The target is a Rho termination factor N-terminal domain-containing protein from Eubacteriales, or possibly one domain of it. Its site combines a polar, acidic loop with helices bearing hydrophobic and charged side chains.

Target sequence: MKFDYKVKYKGKWYLPGEEIPEDNEPEVKEEVVLTNDYTKTEINRMSTADLQKLAAEHGVSGAEEIRGAELKKILIEKFGL

Starting antibody Fv: VH: QVQLVQSGGGLVKPGGSLRLSCAASGFTFSSYSMSWIRQAPGKGLEWVSDISGRLGRTEYADFVKGRLTISRDNVKNSMYLHMNSLRVEDTAVYYCARIGPGFEVWGQGTLVTVSA VL: EIVMTQSPGTLSLSPGETATLSCRASQMVNKYFVAWYQQRRGQAPRLLIYGSSTRATDTPDRFRGSGSGTDFILTISRLEPEDFAVYYCQYDKTGLYTFGQGTKLEIK

Co-folded model of the target and the binder:
């Protein structure tokens, strides 16, 4: 069974076009669509994982090894916030 | 294919005006901050202005002094540089660029010549 | 305000040699905000290195960026004919983008 949109089935999310198998429970990881355009408040509310992704897209190599608090500081400085 | 295509340059007299255009394709334009960079003949690169995608936040280099205005139209996937009160020292090739980990995508450049 | 000063102004070398290009910031800077660009004659600039040492997409392995604090280096090993161009370093921060004046790498 497939859907053209993200659907929740038996407590789990399935991506558009993803086959929903009867005996398989793949966990759908939320894909965060990140933009290059944020406020300081939005940066301060981001999860560490989202900060790491955003920082990598803006030139911070090794972001996955950097703590969220440090990433907030770097991004606020980079974006002039 | 990610692409920035520029238009709108030319020859104007001092005090004149021009509008430069930068048309984007191959990516979600509204998700990216964009920039203008200029290069006078035989000279280095000089940042002019940037504009954010969602919030429309603008920044200008000090030399602009309100004479140049950046704008964008996210429906037309286009960015503009509105140039007013042009001076001979504004003569340059003007580049548009997409902002990411640096100026990662560049247009082909548009020559603006300000001459009496 | 950050000023990026490049040296030398012109570097004359032969294919196969190694080029070392310097960029000095006027004060301590965050290395994640340092980028390098190549501009071949008659072309738009292209991003080579960002975050002081990370190669951009399609940047050959012979291009290496390094440095921290105030001193940044672009090293180009085993120079190819297409590497003879102008190179710019940049402080890459919203509202304060500052390019160095460039180093011309020319064929001897």
């Amino acid at each position: 069974m497939k859907f053209d949109y993200k659907v929740k089935y038996k407590g789990k999310w399935y991506l558009p076009g993803e086959e929903i198998p009867e005996d398989n429970e793949p966990e759908v990881k939320e894909e965060v669509v990140l933009t290059n355009d944020y406020t300081k408040t939005e940066i301060n509310r981001m999860s560490t994982a989202d900060l790491q992704k955003l920082a990598a897209e803006h030139g911070v190599s090794g972001a996955e090894e950097i703590r969220g608090a440090e990433l907030k500081k770097i991004l606020i400085e980079k974006f002039g916030l | 294919q990610v692409q920035l295509v520029q238009s709108g340059g030319g020859l104007v007299k001092p005090g004149g005006s021009l509008r430069l255009s930068c048309a984007a394709s191959g990516f979600t334009f509204s998700s990216y901050s964009m920039s203008w960079i200029r290069q006078a003949p035989g000279k280095g690169l000089e940042w002019v202005s940037d504009i954010s995608g969602r919030l429309g936040r603008t920044e200008y280099a000090d030399f602009v002094k309100g004479r140049l205005t950046i704008s964008r139209d996210n429906v037309k996937n286009s960015m503009y540089l509105h140039m007013n009160s042009l001076r001979v020292e504004d003569t340059a090739v003007y580049y548009c660029a997409r902002i990411g980990p640096g100026f990662e995508v560049w247009g082909q450049g548009t020559l603006v010549t300000v001459s009496a | 305000e950050i000023v990026m000063t490049q040296s030398p102004g012109t570097l004359s070398l032969s294919p196969g040699e190694t080029a070392t290009l310097s960029c000095r910031a006027s004060q301590m800077v965050n290395k994640y905000f340092v980028a390098w660009y190549q501009q071949r004659r008659g072309q738009a600039p292209r991003l080579l290195i960002y975050g002081s040492s990370t190669r951009a997409t399609d940047t050959p392995d012979r291009f290496r960026g390094s440095g921290s604090g105030t001193d940044f280096i672009l090293t180009i090993s085993r120079l190819e004919p297409e590497d003879f161009a102008v190179y710019y370093c940049q402080y890459d921060k919203t509202g304060l983008y500052t390019f160095g004046q460039g180093t011309k790498l020319e064929i001897k």

H: and L: mark the antibody's heavy and light chains, target residues have no prefix, and numbering is sequential along each chain. Every structure here is computed, and every binding outcome is inferred from those models, with nothing measured.

At the start, CDR-H2 meets the loop at Asp37, CDR-H3 rests against Glu57 and His58, and the light chain covers Val60, Ile74, Glu77 and Lys78.

## Step 1: H:Leu55

Lysine in place of H:Leu55 is flagged as a predicted affinity gain. Leucine lies against Asp37 and Tyr38. Lysine gives up Tyr38 but keeps the Asp37 contacts, adding a hydrogen bond to that residue's backbone and a salt bridge to Glu42, which H:Arg54 releases. A flexible cation plausibly suits this acidic patch. Elsewhere, H:Ser33 gains a hydrogen bond to Thr35, and L:Thr54 to Ser61. This variant becomes the baseline.

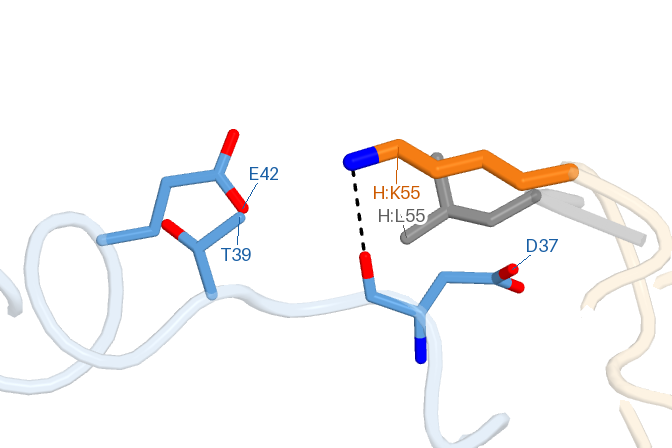
Lysine in place of H:Leu55 near Asp37 and Glu42, with the old side chain gray, the new one orange and target residues blue. Each close-up shows one of several predicted models, with close polar atoms joined by dashes; the discussion ignores those that don't recur across predictions.

## Step 2: L:Gly51

Glutamine in place of L:Gly51 pushes predicted binding sharply downward. Glycine only grazes Gly59, and the variant has no reliable pose, so there may be little room for a side chain here.

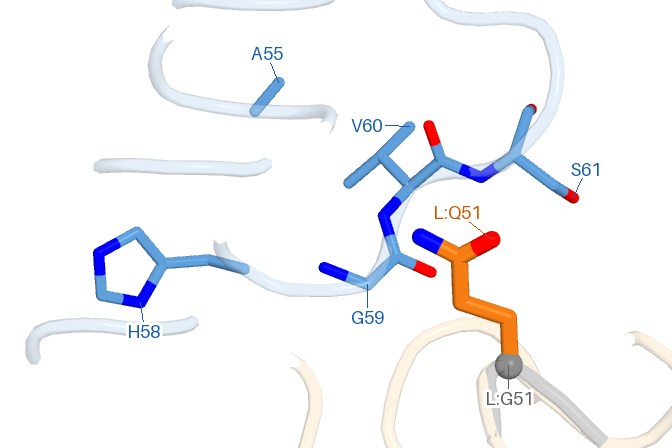
Glutamine in place of L:Gly51, near His58, Gly59 and Val60.

## Step 3: H:Tyr32 and L:Tyr32

With histidine in place of H:Tyr32 and isoleucine in place of L:Tyr32, affinity is expected to be much lower. The heavy-chain tyrosine brushes Leu34 and Thr35, while the light-chain one covers Val60 and Ile74. Losing that cover may matter, but no dependable complex emerges to show it.

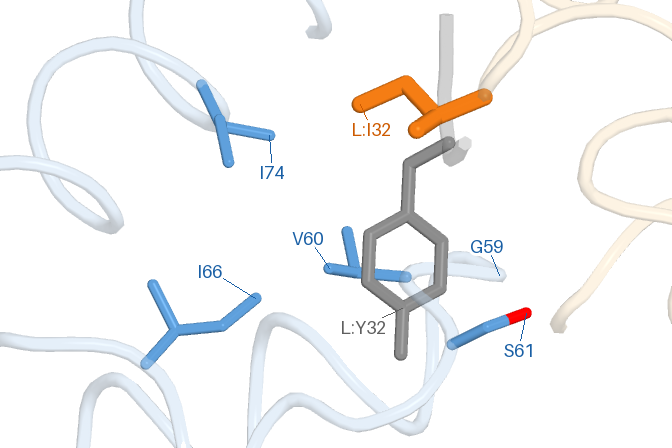
Isoleucine in place of L:Tyr32, near Val60, Ile66 and Ile74.

## Step 4: H:Gly26 and L:Phe33

The variant with alanine in place of both H:Gly26 and L:Phe33 gives a large predicted affinity loss. Its pose is uncertain. H:Gly26 has no lasting target contact, whereas the phenylalanine lies across Ile74, Glu77 and Lys78, making the missing ring the likelier, though unproven, cause.

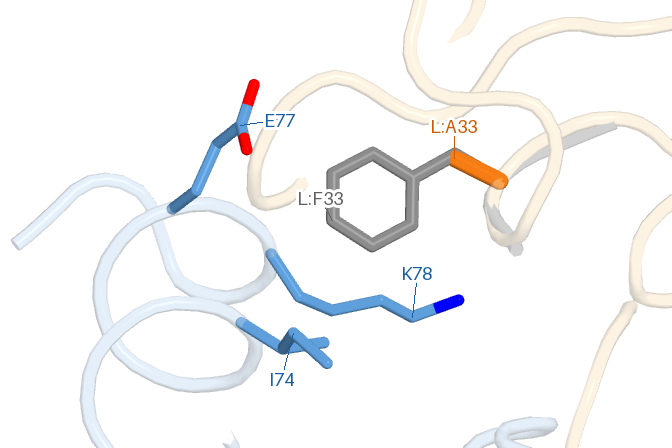
Alanine in place of L:Phe33, near Ile74, Glu77 and Lys78.

## Step 5: H:Phe27 and H:Ser31

Proline in place of H:Phe27, with lysine in place of H:Ser31, is flagged as a predicted loss. Position H:27 makes no steady contact either way. At H:31, a backbone hydrogen bond with Thr35 gives way to a salt bridge with Glu57, and the pose shifts. A new charge pair need not improve the whole interface.

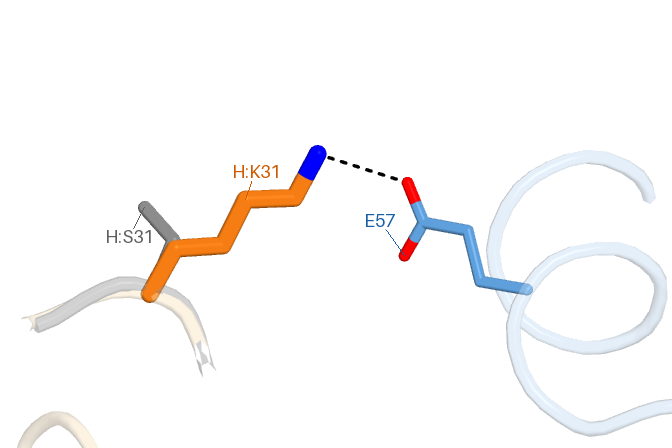
Lysine in place of H:Ser31, with Glu57.

## Step 6: H:Lys55 and H:Arg57

Alanine in place of H:Lys55 and phenylalanine in place of H:Arg57 push modelled binding far downward. The variant cannot be placed with confidence. Neither new side chain can reproduce the lysine's salt bridge to Glu42 or the arginine's hydrogen bond to the Tyr38 backbone, which may explain the drop.

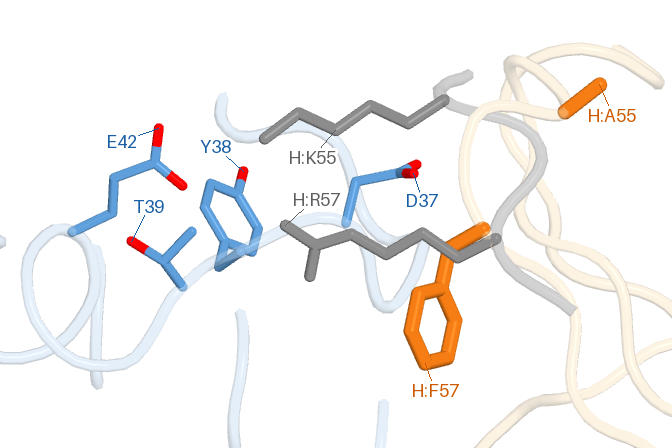
Alanine in place of H:Lys55 and phenylalanine in place of H:Arg57, near Asp37, Tyr38 and Glu42.

## Step 7: H:Ser31

Once asparagine is in place of H:Ser31, predicted affinity is about unchanged. Asparagine keeps the backbone pairing with Thr35, extends it to Leu34 and hydrogen-bonds to Glu31, while L:Thr54 loses its packing against Ser61. The extra bonds bring no clear benefit, and the baseline keeps serine.

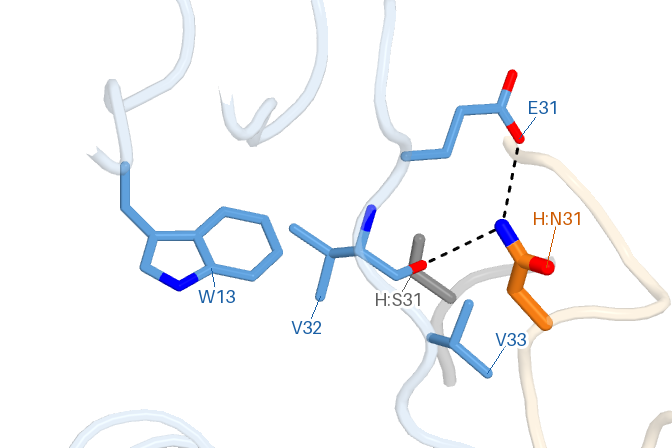
Asparagine in place of H:Ser31, near the target's Glu31, Val32 and Val33.

## Step 8: L:Tyr32 and L:Tyr50

Aspartate in place of L:Tyr32, with phenylalanine in place of L:Tyr50, yields a predicted affinity loss. Phenylalanine preserves the contact with Gly59, but aspartate retains only Val60 and no longer reaches Ile74. A short, charged side chain is probably a poor match for this hydrophobic patch.

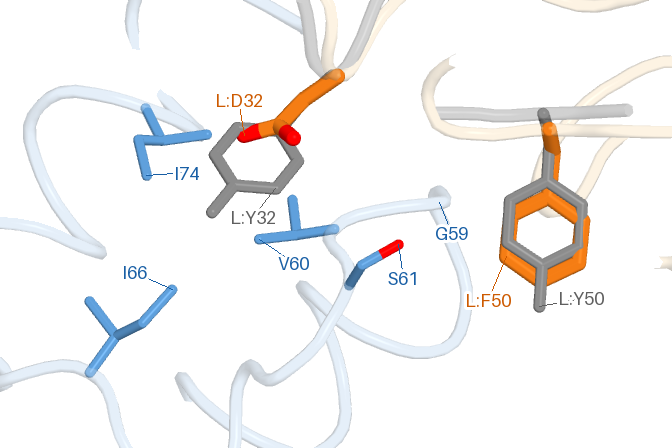
Aspartate in place of L:Tyr32 and phenylalanine in place of L:Tyr50, near Gly59, Val60 and Ile74.

## Step 9: H:Gly26 and H:Ser52

Arginine in place of H:Gly26, with aspartate in place of H:Ser52, is flagged as a large predicted loss. No trustworthy pose results. The glycine has no steady partner, but the serine hydrogen-bonds to Asp37, so an aspartate there could face charge repulsion.

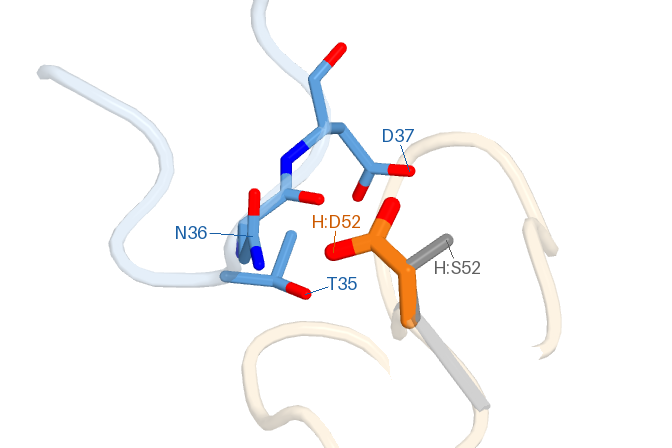
Aspartate in place of H:Ser52, near Thr35, Asn36 and Asp37.

## Step 10: H:Arg54 and L:Thr54

Histidine in place of H:Arg54 and serine in place of L:Thr54 move computed binding downward. Histidine keeps the backbone bond to Asp37 but leans on that residue instead of Val33. Serine still bonds to Ser61 yet, lacking threonine's methyl group, no longer packs against it. H:Ser33 also loses its bond to Thr35, while L:Asn30 gains one to Glu77.

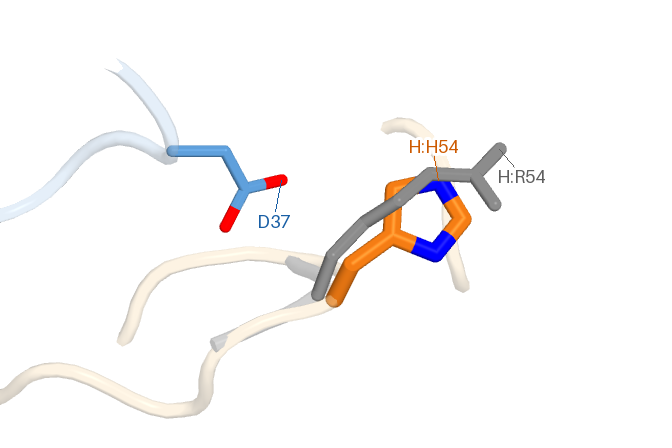
Histidine in place of H:Arg54, with Asp37.

## Step 11: L:Tyr50 and L:Tyr91

With arginine in place of L:Tyr50 and valine in place of L:Tyr91, expected affinity is far lower. In the baseline, L:Tyr50 rests on Gly59 and L:Tyr91 skims Glu77. A flat ring may suit the exposed backbone at a glycine, but without a credible pose the cause stays open.

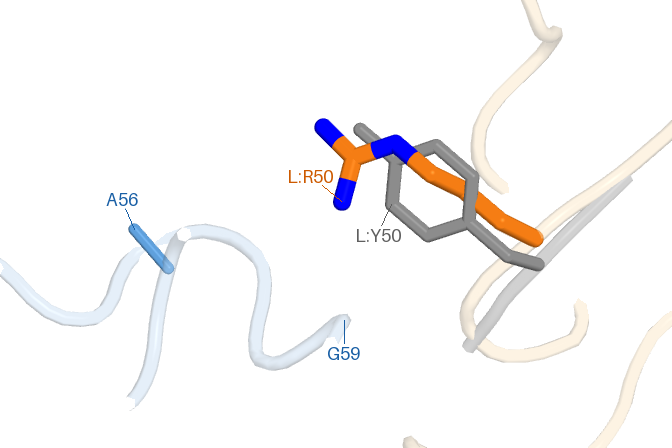
Arginine in place of L:Tyr50, near Ala56 and Gly59.

## Step 12: H:Gly53 and L:Thr94

The variant with arginine in place of H:Gly53 and valine in place of L:Thr94 shows a predicted affinity loss. Glycine's backbone bonds to Thr35 and Asp37 are traded for a bond to Tyr38, the pose shifts, and H:Lys55 loses its hydrogen bonds to Asp37. Valine keeps the backbone pairing with Lys78 and the packing against Phe79, but lacks the hydroxyl that bonds to Asn36 and Lys78. The bulky arginine may be unseating CDR-H2.

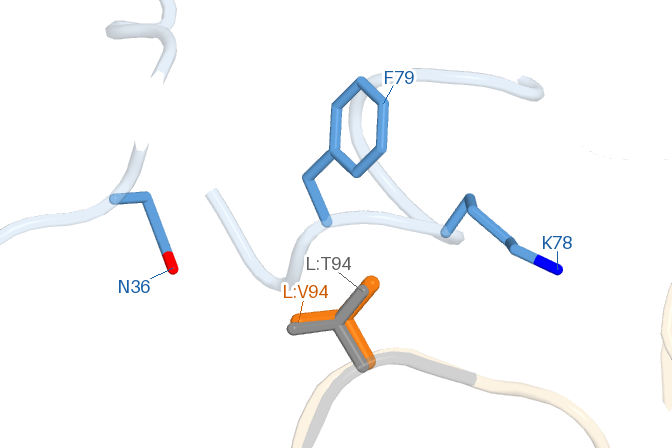
Valine in place of L:Thr94, near Asn36, Lys78 and Phe79.

## Step 13: H:Lys55 and L:Phe33

Histidine in place of both H:Lys55 and L:Phe33 drives predicted binding steeply downward. The complex has no convincing pose. Histidine is shorter than lysine and mostly neutral, so it probably serves Asp37 and Glu42 poorly. It is also more polar than the phenylalanine that covers Ile74, and either change could be responsible.

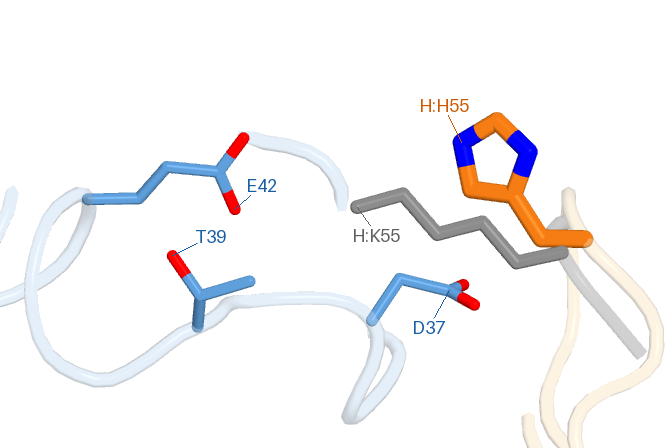
Histidine in place of H:Lys55, near Asp37, Thr39 and Glu42.

## Step 14: H:Phe27 and H:Tyr32

Once tyrosine is in place of H:Phe27 and histidine in place of H:Tyr32, modelled affinity is lower. Neither new residue holds a target contact, so the faint touch on Leu34 and Thr35 disappears. The pose moves, costing H:Ser33 its bond to Thr35 and L:Lys93 its packing against Glu77. The original rings may help shape CDR-H1.

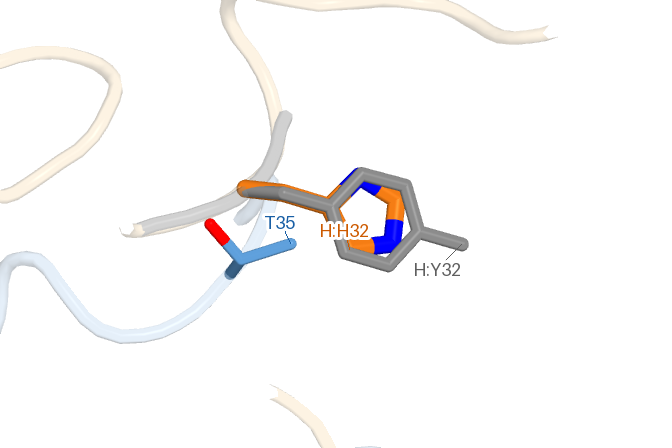
Histidine in place of H:Tyr32, with Thr35.

## Step 15: H:Pro101 and L:Thr94

Lysine in place of H:Pro101, with valine in place of L:Thr94, gives a predicted affinity gain. Lysine keeps proline's contacts with Glu57 and Gly59 and adds a backbone hydrogen bond with Glu57, perhaps because it has the amide hydrogen that proline lacks. Valine trades the hydroxyl's bonds for packing against Asn36 and Lys78, and H:Ser33 gains a bond to Asn36. The same valine belongs to the losing pair in step 12, so its own contribution is unclear. Both substitutions enter the baseline.

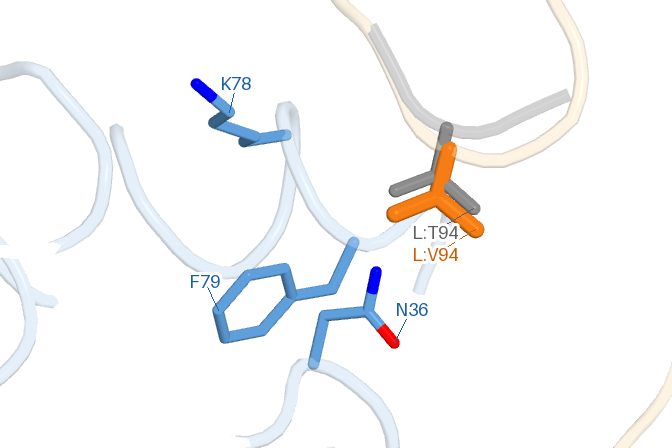
Valine in place of L:Thr94, beside Asn36, Lys78 and Phe79.

## Step 16: H:Ser31 and L:Asp92

Asparagine in place of H:Ser31, with glutamine in place of L:Asp92, is flagged as a predicted gain. Asparagine keeps the backbone pairing with Thr35, while glutamine gives up the salt bridge to Lys78 and hardly reaches it. These local contacts do not explain the result. Elsewhere, H:Arg57 bonds to the backbones of Phe79 and Gly80 and L:Tyr32 reaches Ile66, although CDR-L3 sheds some packing. Asparagine alone is neutral in step 7, on an earlier baseline, which hints at the glutamine or the combination. Both are carried forward.

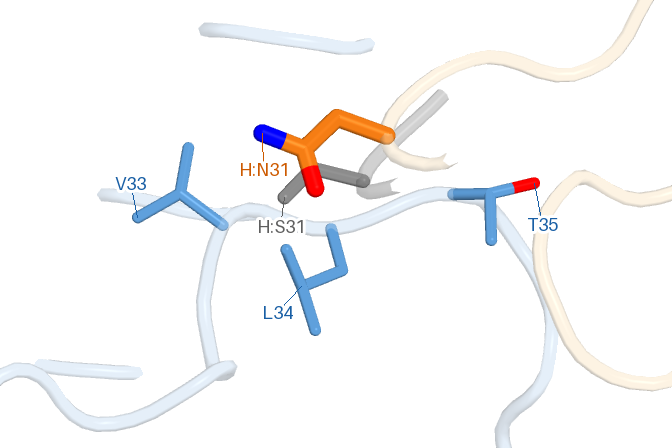
Asparagine in place of H:Ser31, near Val33, Leu34 and Thr35.

## Step 17: H:Ser33 and L:Tyr50

Threonine in place of H:Ser33 and glycine in place of L:Tyr50 push predicted binding far downward. Threonine bonds to Asn36 but loses serine's hold on Thr35, and glycine scarcely meets Gly59, where the ring used to rest. L:Tyr32 also loses Ile66 and its bond to Lys78, and L:Thr54 its bond to Ser61, suggesting that both chains loosen.

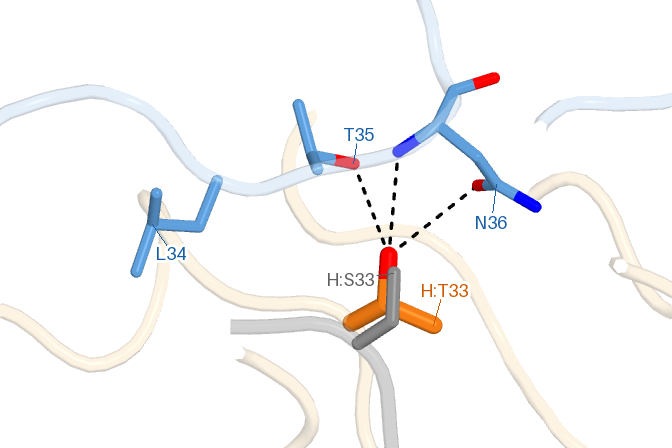
Threonine in place of H:Ser33, near Leu34, Thr35 and Asn36.

## The resulting design

The best design is the baseline from step 16, carrying H:Asn31, H:Lys55, H:Lys101, L:Gln92 and L:Val94. Its predicted binding is far better than the starting antibody's, and its interface is modelled with confidence.

Final sequence: VH: QVQLVQSGGGLVKPGGSLRLSCAASGFTFSNYSMSWIRQAPGKGLEWVSDISGRKGRTEYADFVKGRLTISRDNVKNSMYLHMNSLRVEDTAVYYCARIGKGFEVWGQGTLVTVSA VL: EIVMTQSPGTLSLSPGETATLSCRASQMVNKYFVAWYQQRRGQAPRLLIYGSSTRATDTPDRFRGSGSGTDFILTISRLEPEDFAVYYCQYQKVGLYTFGQGTKLEIK

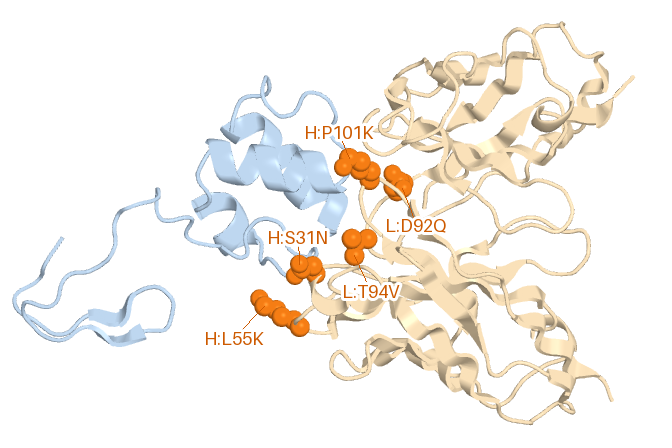
The final complex, with the target pale blue, the antibody pale orange and the side chains that differ from the start as orange spheres.

Along the acidic loop, the predictions favor lysine at H:55, facing Asp37 and Glu42. They also favor keeping the small H:Ser33, H:Ser52 and H:Gly53, which hydrogen-bond along Thr35 to Asp37, and the arginines at H:54 and H:57. On the light-chain side, they favor aromatic rings: L:Tyr32 and L:Phe33 around Ile74, and L:Tyr50 over Gly59. Lysine at H:101 with valine at L:94, and asparagine at H:31 with glutamine at L:92, are supported as pairs.

The models argue against bulk at L:51 and, less directly because those substitutions come in pairs, against bulk at H:53, negative charge beside Asp37, changing the CDR-H1 rings, or replacing the light-chain aromatics with small or charged residues.